Editing a nanobody against a DUF6894 family protein

The target is a DUF6894 family protein from Phenylobacterium sp., or possibly one domain of it.

Target sequence: MPKFYFHTQDGHVTHDEDGTILPNLASARREAVRISCQMLRMREDEFWLTRSWQMTVTDEVGLVLFPIDVAAHLSPAVAGTLP

Starting nanobody, numbered sequentially along the chain: QVQLQESGGGLVQPGGSLRLSCAASGFTKMITKMRWYRQAPGEEREFVAFINVLTSSINYADSVKGRFTISRDNGKNTLYLQMNSLKPEDTAVYFCVADLYRDPKSWGQGTQVTVSS

Structure prediction before any mutation:
Amino acid sequence: MPKFYFHTQDGHVTHDEDGTILPNLASARREAVRISCQMLRMREDEFWLTRSWQMTVTDEVGLVLFPIDVAAHLSPAVAGTLP
Amino acid sequence: QVQLQESGGGLVQPGGSLRLSCAASGFTKMITKMRWYRQAPGEEREFVAFINVLTSSINYADSVKGRFTISRDNGKNTLYLQMNSLKPEDTAVYFCVADLYRDPKSWGQGTQVTVSS
Repeated sequence: MPKFYFHTQDGHVTHDEDGTILPNLASARREAVRISCQMLRMREDEFWLTRSWQMTVTDEVGLVLFPIDVAAHLSPAVAGTLP
Repeated sequence: QVQLQESGGGLVQPGGSLRLSCAASGFTKMITKMRWYRQAPGEEREFVAFINVLTSSINYADSVKGRFTISRDNGKNTLYLQMNSLKPEDTAVYFCVADLYRDPKSWGQGTQVTVSS
């Protein structure tokens, strides 16, 4: 069965060194979404420091299969006024 | 730092069973995965199993698949390894390992499992 690597970035890159064996790409997409949701829930305040979070999913030879990007954008009216 | 304490090792006859436990404490960082590794004398550490704390996805090494079961308590930071149908080749020190978000992995001290007649 194929192995997938789930690398994350939120101001700091965290490499997935060991990977996860999953049956297929559909399973990798579900795993990526589940990880992303839980990471965002557990880091609610930290997300707002950069307003972005990214996951890059690769195969065992480093081929990028898909990213997941989460971003928040402030309206021009409030940009630069937040702490 | 996360501190890990293994227990449940011992001497068992071939075909027997043991259940290893690993208690995690000192929660200043988020744990993302919990793992078992083992090391036999004169050999390198060998992956046994992991569970993704965020997704509950589980992976096993081929050599233990179908015989060992990794699990953890909901809401508790205790990791288990149920080892059934033990063979002499399973003799090793078993280590509990925690993957931490943005930190190096944390390793326990190990618990000895000996499978012998």

All structures and binding changes described here are computed predictions, not laboratory measurements.

The first variant carries Lys29Tyr in the binder's CDR1, and predicted binding is reduced. Lys29 has no steady contact with the target, and the variant cannot be placed with confidence, so the contacts offer no explanation. The starting design remains the running best.

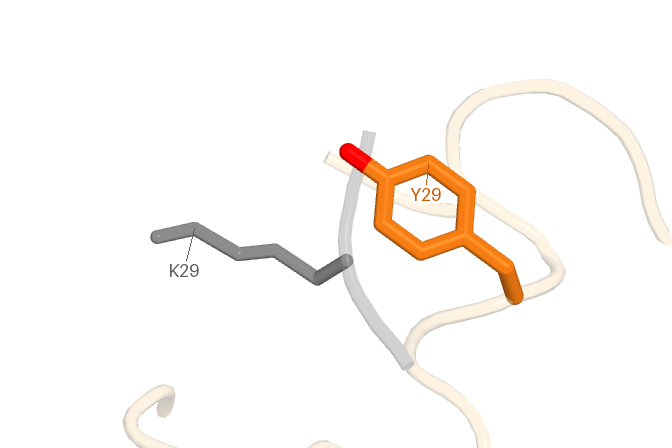
Lys29Tyr overlaid on the earlier pose, with the old side chain gray and the new one orange; target residues, blue in these close-ups, are too distant to appear here. The close-ups each come from a single predicted structure, whose polar contacts are dashed; some don't hold up in repeat predictions, and the text doesn't count them.

Combining Leu54Phe in CDR2 with Arg102Lys in CDR3 is predicted to weaken binding. In the running best, Leu54 rests against target Gln38 and Met39, while Arg102 forms a salt bridge with target Asp10 and lies against His12, close to the like charge of Arg43. Phenylalanine adds bulk, and lysine keeps the charge but lacks arginine's flat guanidinium group. No reliable pose emerges, and either edit could be responsible.

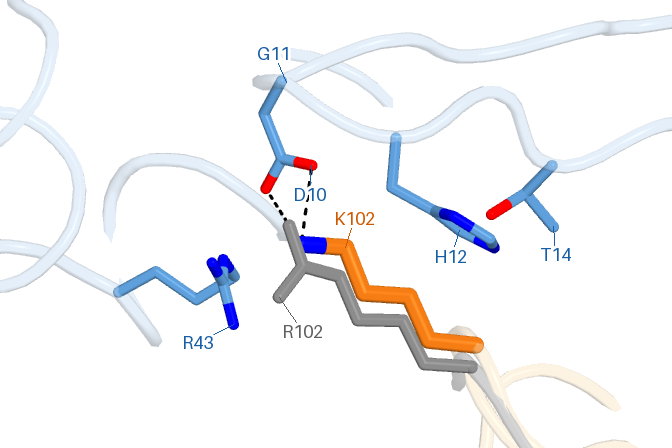
Arg102Lys with target Asp10, Gly11, His12, Thr14 and Arg43.

With Leu54Ile alone, predicted affinity decreases. Isoleucine matches leucine in size and is similarly hydrophobic, but branches nearer the backbone. The binding mode becomes uncertain, suggesting that the helical surface at target Gln38 and Met39 is sensitive to side-chain shape.

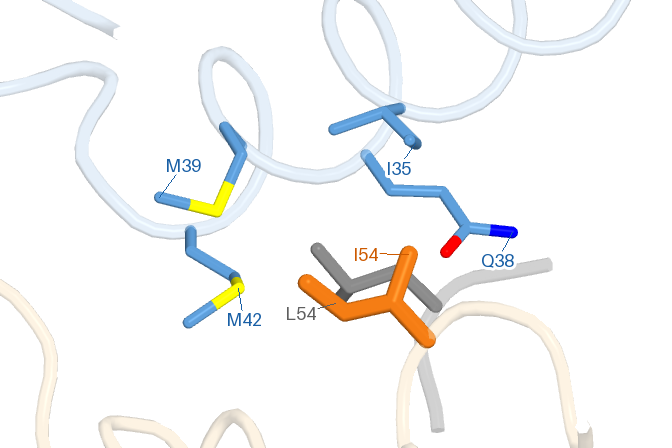
Leu54Ile with target Ile35, Gln38, Met39 and Met42.

Tyr101Pro, in CDR3, reduces predicted binding. The tyrosine hydrogen-bonds to target Asp10 and packs against Met39 and Arg43. Proline has no comparable reach and constrains the loop backbone, either of which may explain why this variant has no dependable pose.

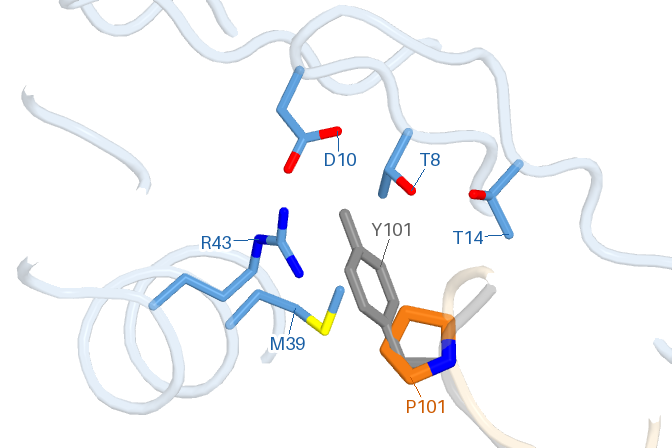
Tyr101Pro with target Thr8, Asp10, Thr14, Met39 and Arg43.

For Leu54Tyr, predicted affinity decreases. A rigid aromatic ring replaces the leucine that lies on target Gln38 and Met39, and no convincing complex results. Together with the isoleucine result, this points to a need for leucine's particular shape.

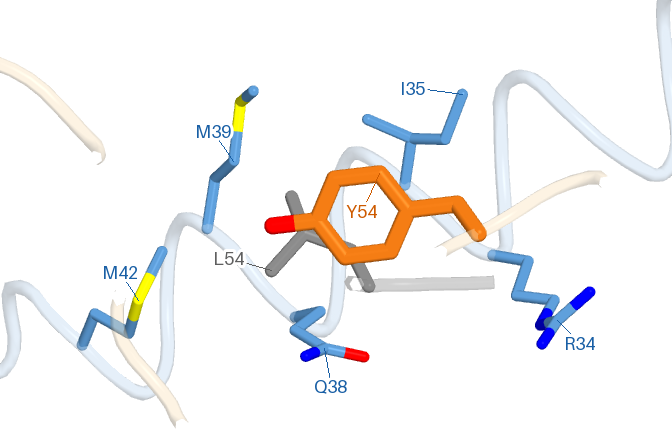
Leu54Tyr with target Arg34, Ile35, Gln38, Met39 and Met42.

Asn59Thr, in CDR2, leaves predicted binding essentially unchanged. Asn59 touches target Ile21 and hydrogen-bonds to its backbone, whereas the shorter threonine makes no lasting contact. Elsewhere, binder Lys33 gains a salt bridge to target Asp18, and binder Phe50 shifts from target Thr20 to Asp18. Binder Arg35 and Thr55 lose their packing on target Asp18 and Arg34, respectively. The gains may offset the losses, and the starting design is kept.

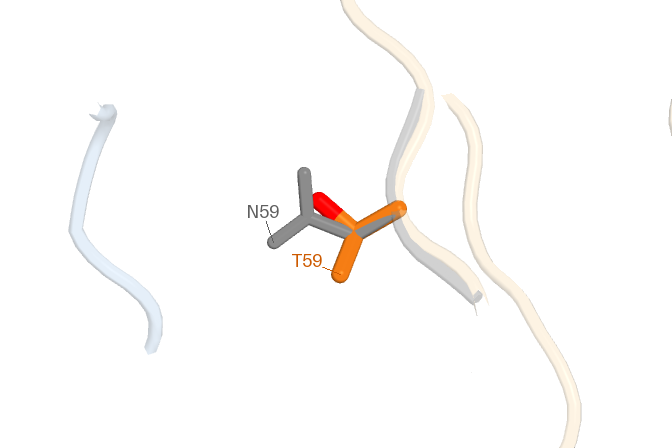
Asn59Thr, with the old binder overlaid on the new pose and no target residue near enough to show.

Arg35His, in CDR1, is predicted to strengthen binding greatly. Arg35 both packs against target Asp18 and forms a salt bridge with it. Histidine keeps only the packing, while binder Lys33 gains a salt bridge to Asp18. A compact, mostly neutral ring may leave the aspartate more room to pair with the lysine. That cannot be the whole explanation, because the same bridge appears with Asn59Thr without benefit. This variant becomes the running best.

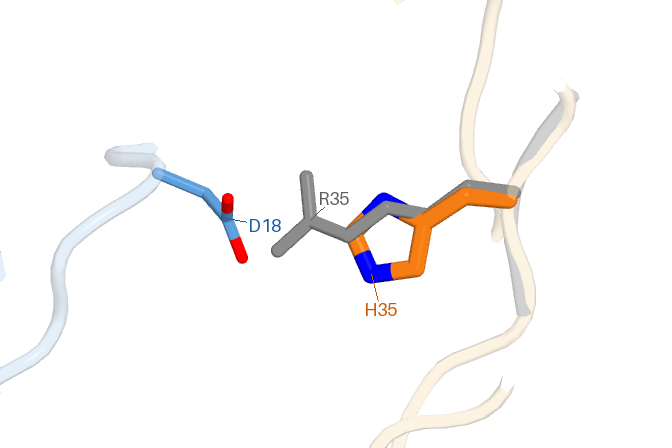
Arg35His with target Asp18.

After Lys105Arg in CDR3, predicted binding is about the same. Both side chains form a salt bridge with target Asp18, so positive charge seems to matter more here than the group that carries it. The running best retains lysine.

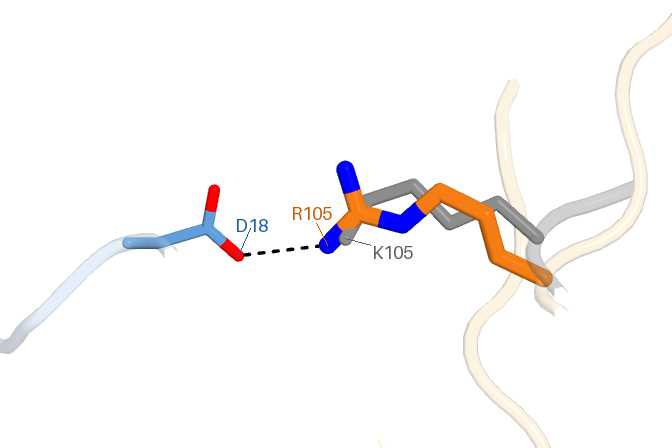
Lys105Arg with target Asp18.

With Leu100Asp, also in CDR3, predicted affinity increases. Neither residue touches the target consistently, and the gain in contact lies elsewhere, between binder Met30 and target Met39. Exchanging a hydrophobic side chain for a charged one might alter how the loop sits, but the contacts do not establish a cause. The edit joins Arg35His in the running best.

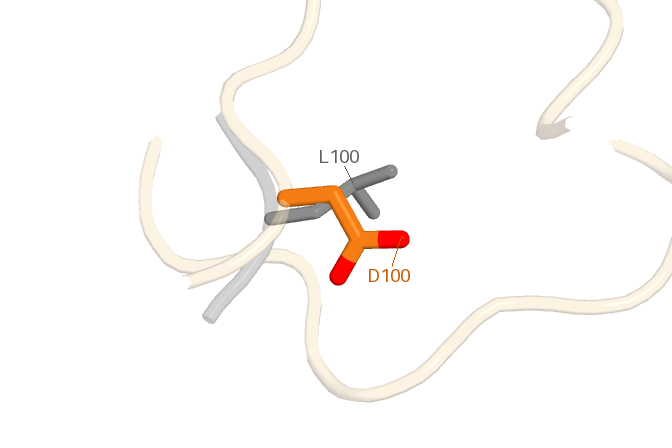
Leu100Asp, with no target residue close enough to be drawn.

Leu54Arg sharply reduces predicted binding. It puts a long, charged side chain where leucine meets target Gln38 and Met39, and the complex can no longer be modelled with confidence. As with the other replacements here, a poor fit to the helix is a plausible cause, perhaps compounded by charge on a largely nonpolar patch.

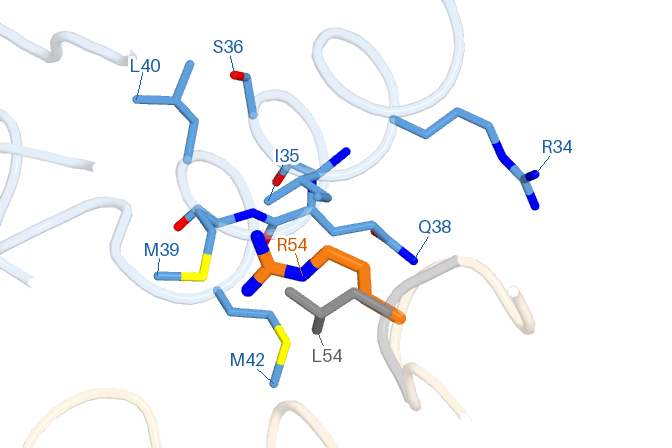
Leu54Arg overlaid on the earlier pose, with target residues including Ile35, Gln38, Met39 and Met42.

The pair Thr32Ser in CDR1 and Tyr101Phe in CDR3 is predicted to weaken binding greatly. Thr32 only grazes target Met39, and serine has no steady contact. Phe101, lacking the hydroxyl, gives up the hydrogen bond to target Asp10. It stays on Met39, trades Arg43 for Met42 and makes a backbone hydrogen bond with Thr14. Meanwhile, binder Met30 loses contact with target Met39 and Arg43, and binder Leu54 with Met39. Looser packing around Met39 may account for the decline, which cannot be assigned to either edit alone.

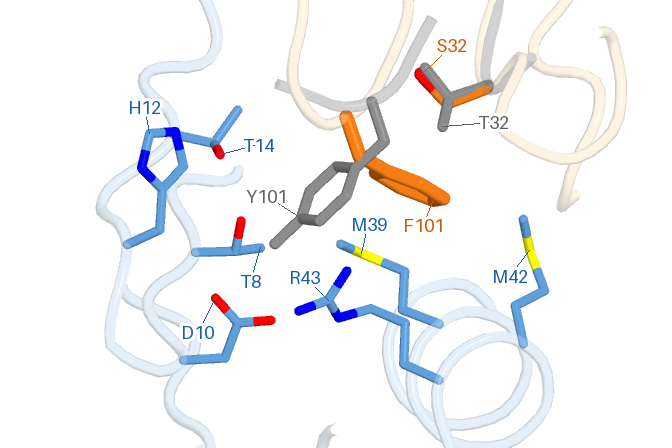
Tyr101Phe and Thr32Ser with target residues including Asp10, Thr14, Met39, Met42 and Arg43.

With Thr55Asp in CDR2, predicted affinity decreases steeply. Thr55 hydrogen-bonds to target Glu31, makes a backbone hydrogen bond with Arg34, and packs against both residues and Ile35. The variant has no trustworthy pose. Aspartate lacks threonine's hydroxyl and methyl groups, which probably suit this partly polar site, and it would also bring negative charge close to Glu31.

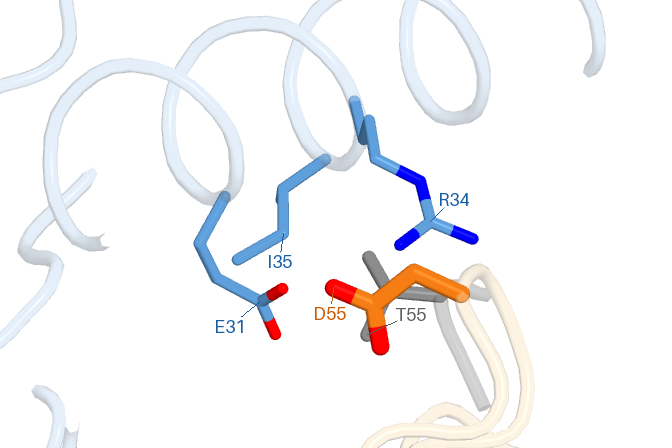
Thr55Asp overlaid on the earlier pose, with target Glu31, Arg34 and Ile35.

Predicted binding is virtually unchanged by Tyr101Trp. Tryptophan loses the hydrogen bond to target Asp10 but keeps the packing on Met39 and Arg43 and extends it to Thr14. The hydrogen bond therefore seems dispensable when a large ring covers this surface. Tyrosine stays in the running best.

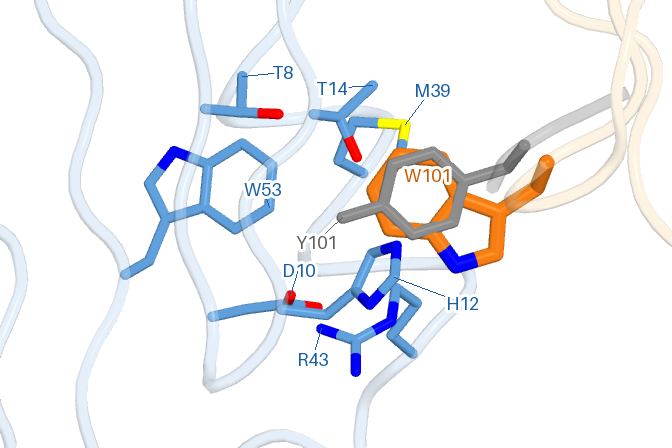
Tyr101Trp with target residues including Asp10, Thr14, Met39 and Arg43.

When Thr55Asn is combined with Tyr101His, predicted binding is strongly reduced. Asparagine can donate a hydrogen bond but lacks the branched shape that threonine sets against target Glu31, Arg34 and Ile35. Histidine offers target Met39 and Arg43 a smaller, more polar ring. The pose is unresolved, and the effects of the two edits cannot be separated.

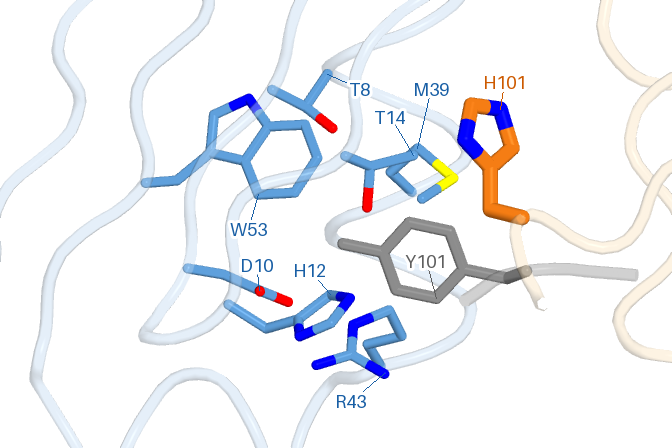
Tyr101His overlaid on the earlier pose, with target residues including Asp10, Thr14, Met39 and Arg43.

Lys29Tyr together with Met30Ile, both in CDR1, improves predicted binding. Where Lys29 has no stable partner, Tyr29 packs against target Arg43 and Glu46 and hydrogen-bonds to both. Ile30 preserves methionine's contacts with target Met39, Met42 and Arg43 using a less flexible side chain. The new tyrosine contacts are an appealing explanation, but Lys29Tyr alone reduces predicted binding in the starting design. Its effect may depend on Ile30 or on the edits already adopted, or Ile30 may supply the gain. Both edits enter the running best.

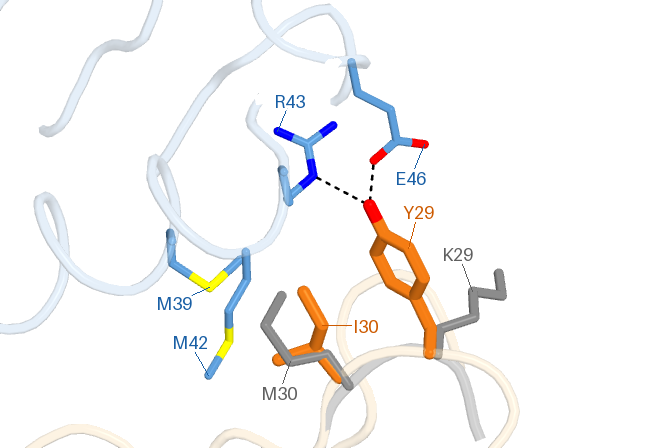
Met30Ile and Lys29Tyr with target Met39, Met42, Arg43 and Glu46.

Thr55Lys is predicted to weaken binding severely, and no clear pose is found. Lysine could in principle pair with target Glu31, but it is much longer than threonine and would sit near the positive Arg34. Since aspartate also fares poorly, the site seems to depend on threonine's compact fit and hydroxyl, for which neither charge substitutes.

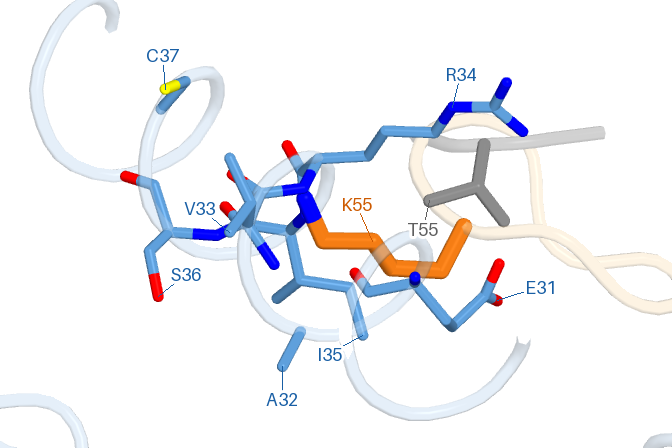
Thr55Lys overlaid on the earlier pose, with target residues including Glu31, Arg34 and Ile35.

For Asp99Gln with Tyr101Gly, both in CDR3, predicted affinity decreases greatly. Glutamine removes a negative charge near target Asp18 and only brushes that residue. Glycine gives up tyrosine's hydrogen bond to target Asp10 and its packing on Asp10, Met39 and Arg43, leaving marginal contact with Thr14. Binder Ile30 also comes away from target Met39. The missing ring probably outweighs any relief of repulsion, although Asp99Gln is not tested alone.

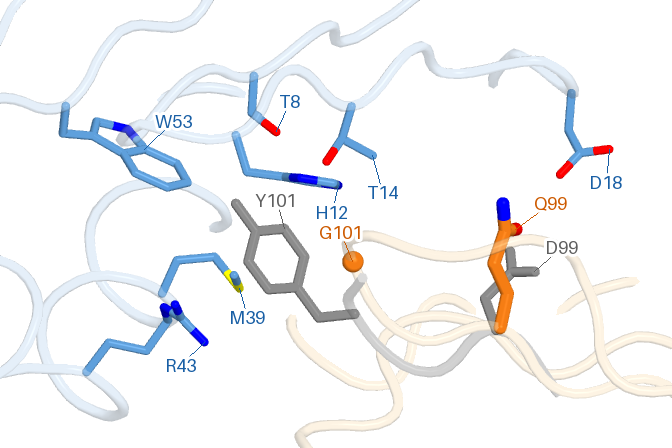
Tyr101Gly and Asp99Gln with target residues including Thr14, Asp18, Met39 and Arg43.

Ser57Lys, in CDR2, greatly reduces predicted binding. Serine hydrogen-bonds to target Glu31, and the lysine variant cannot be positioned reliably despite its complementary charge. A short hydrogen-bond donor probably fits here better than a long, flexible one.

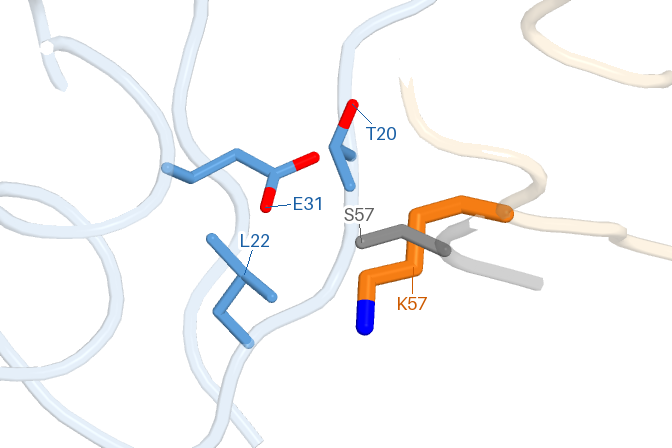
Ser57Lys with target Thr20, Leu22 and Glu31.

The best design overall carries Lys29Tyr, Met30Ile, Arg35His and Leu100Asp. Its interface is modelled with confidence, and its predicted binding is greatly improved over the start.

Final sequence: QVQLQESGGGLVQPGGSLRLSCAASGFTYIITKMHWYRQAPGEEREFVAFINVLTSSINYADSVKGRFTISRDNGKNTLYLQMNSLKPEDTAVYFCVADDYRDPKSWGQGTQVTVSS

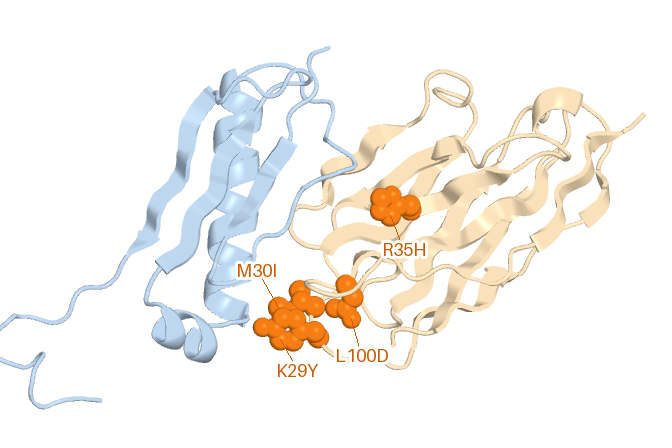
The final complex, with the target pale blue, the binder pale orange and side chains that differ from the start shown as orange spheres.

The predictions favor close packing around target Met39, Met42 and Arg43. On the binder, this means leucine at 54, a large aromatic such as tyrosine or tryptophan at 101, and the Tyr29 and Ile30 pair, which extends the interface to target Glu46. At target Glu31, they favor small hydroxyl side chains, threonine at binder position 55 and serine at 57.

The target's acidic loop residues are met by positive charges: binder Lys33 at Asp16 and Asp18, lysine or arginine at 105 at Asp18, and Arg102 at Asp10. Even so, the predictions prefer histidine to arginine at binder position 35, and aspartate to leucine at 100, away from direct contact. Binder Asn59 can give up its contact with target Ile21 at little predicted cost. The changes they disfavor are reshaping or charging position 54, placing a charge at 55 or a lysine at 57, and removing the large ring at 101.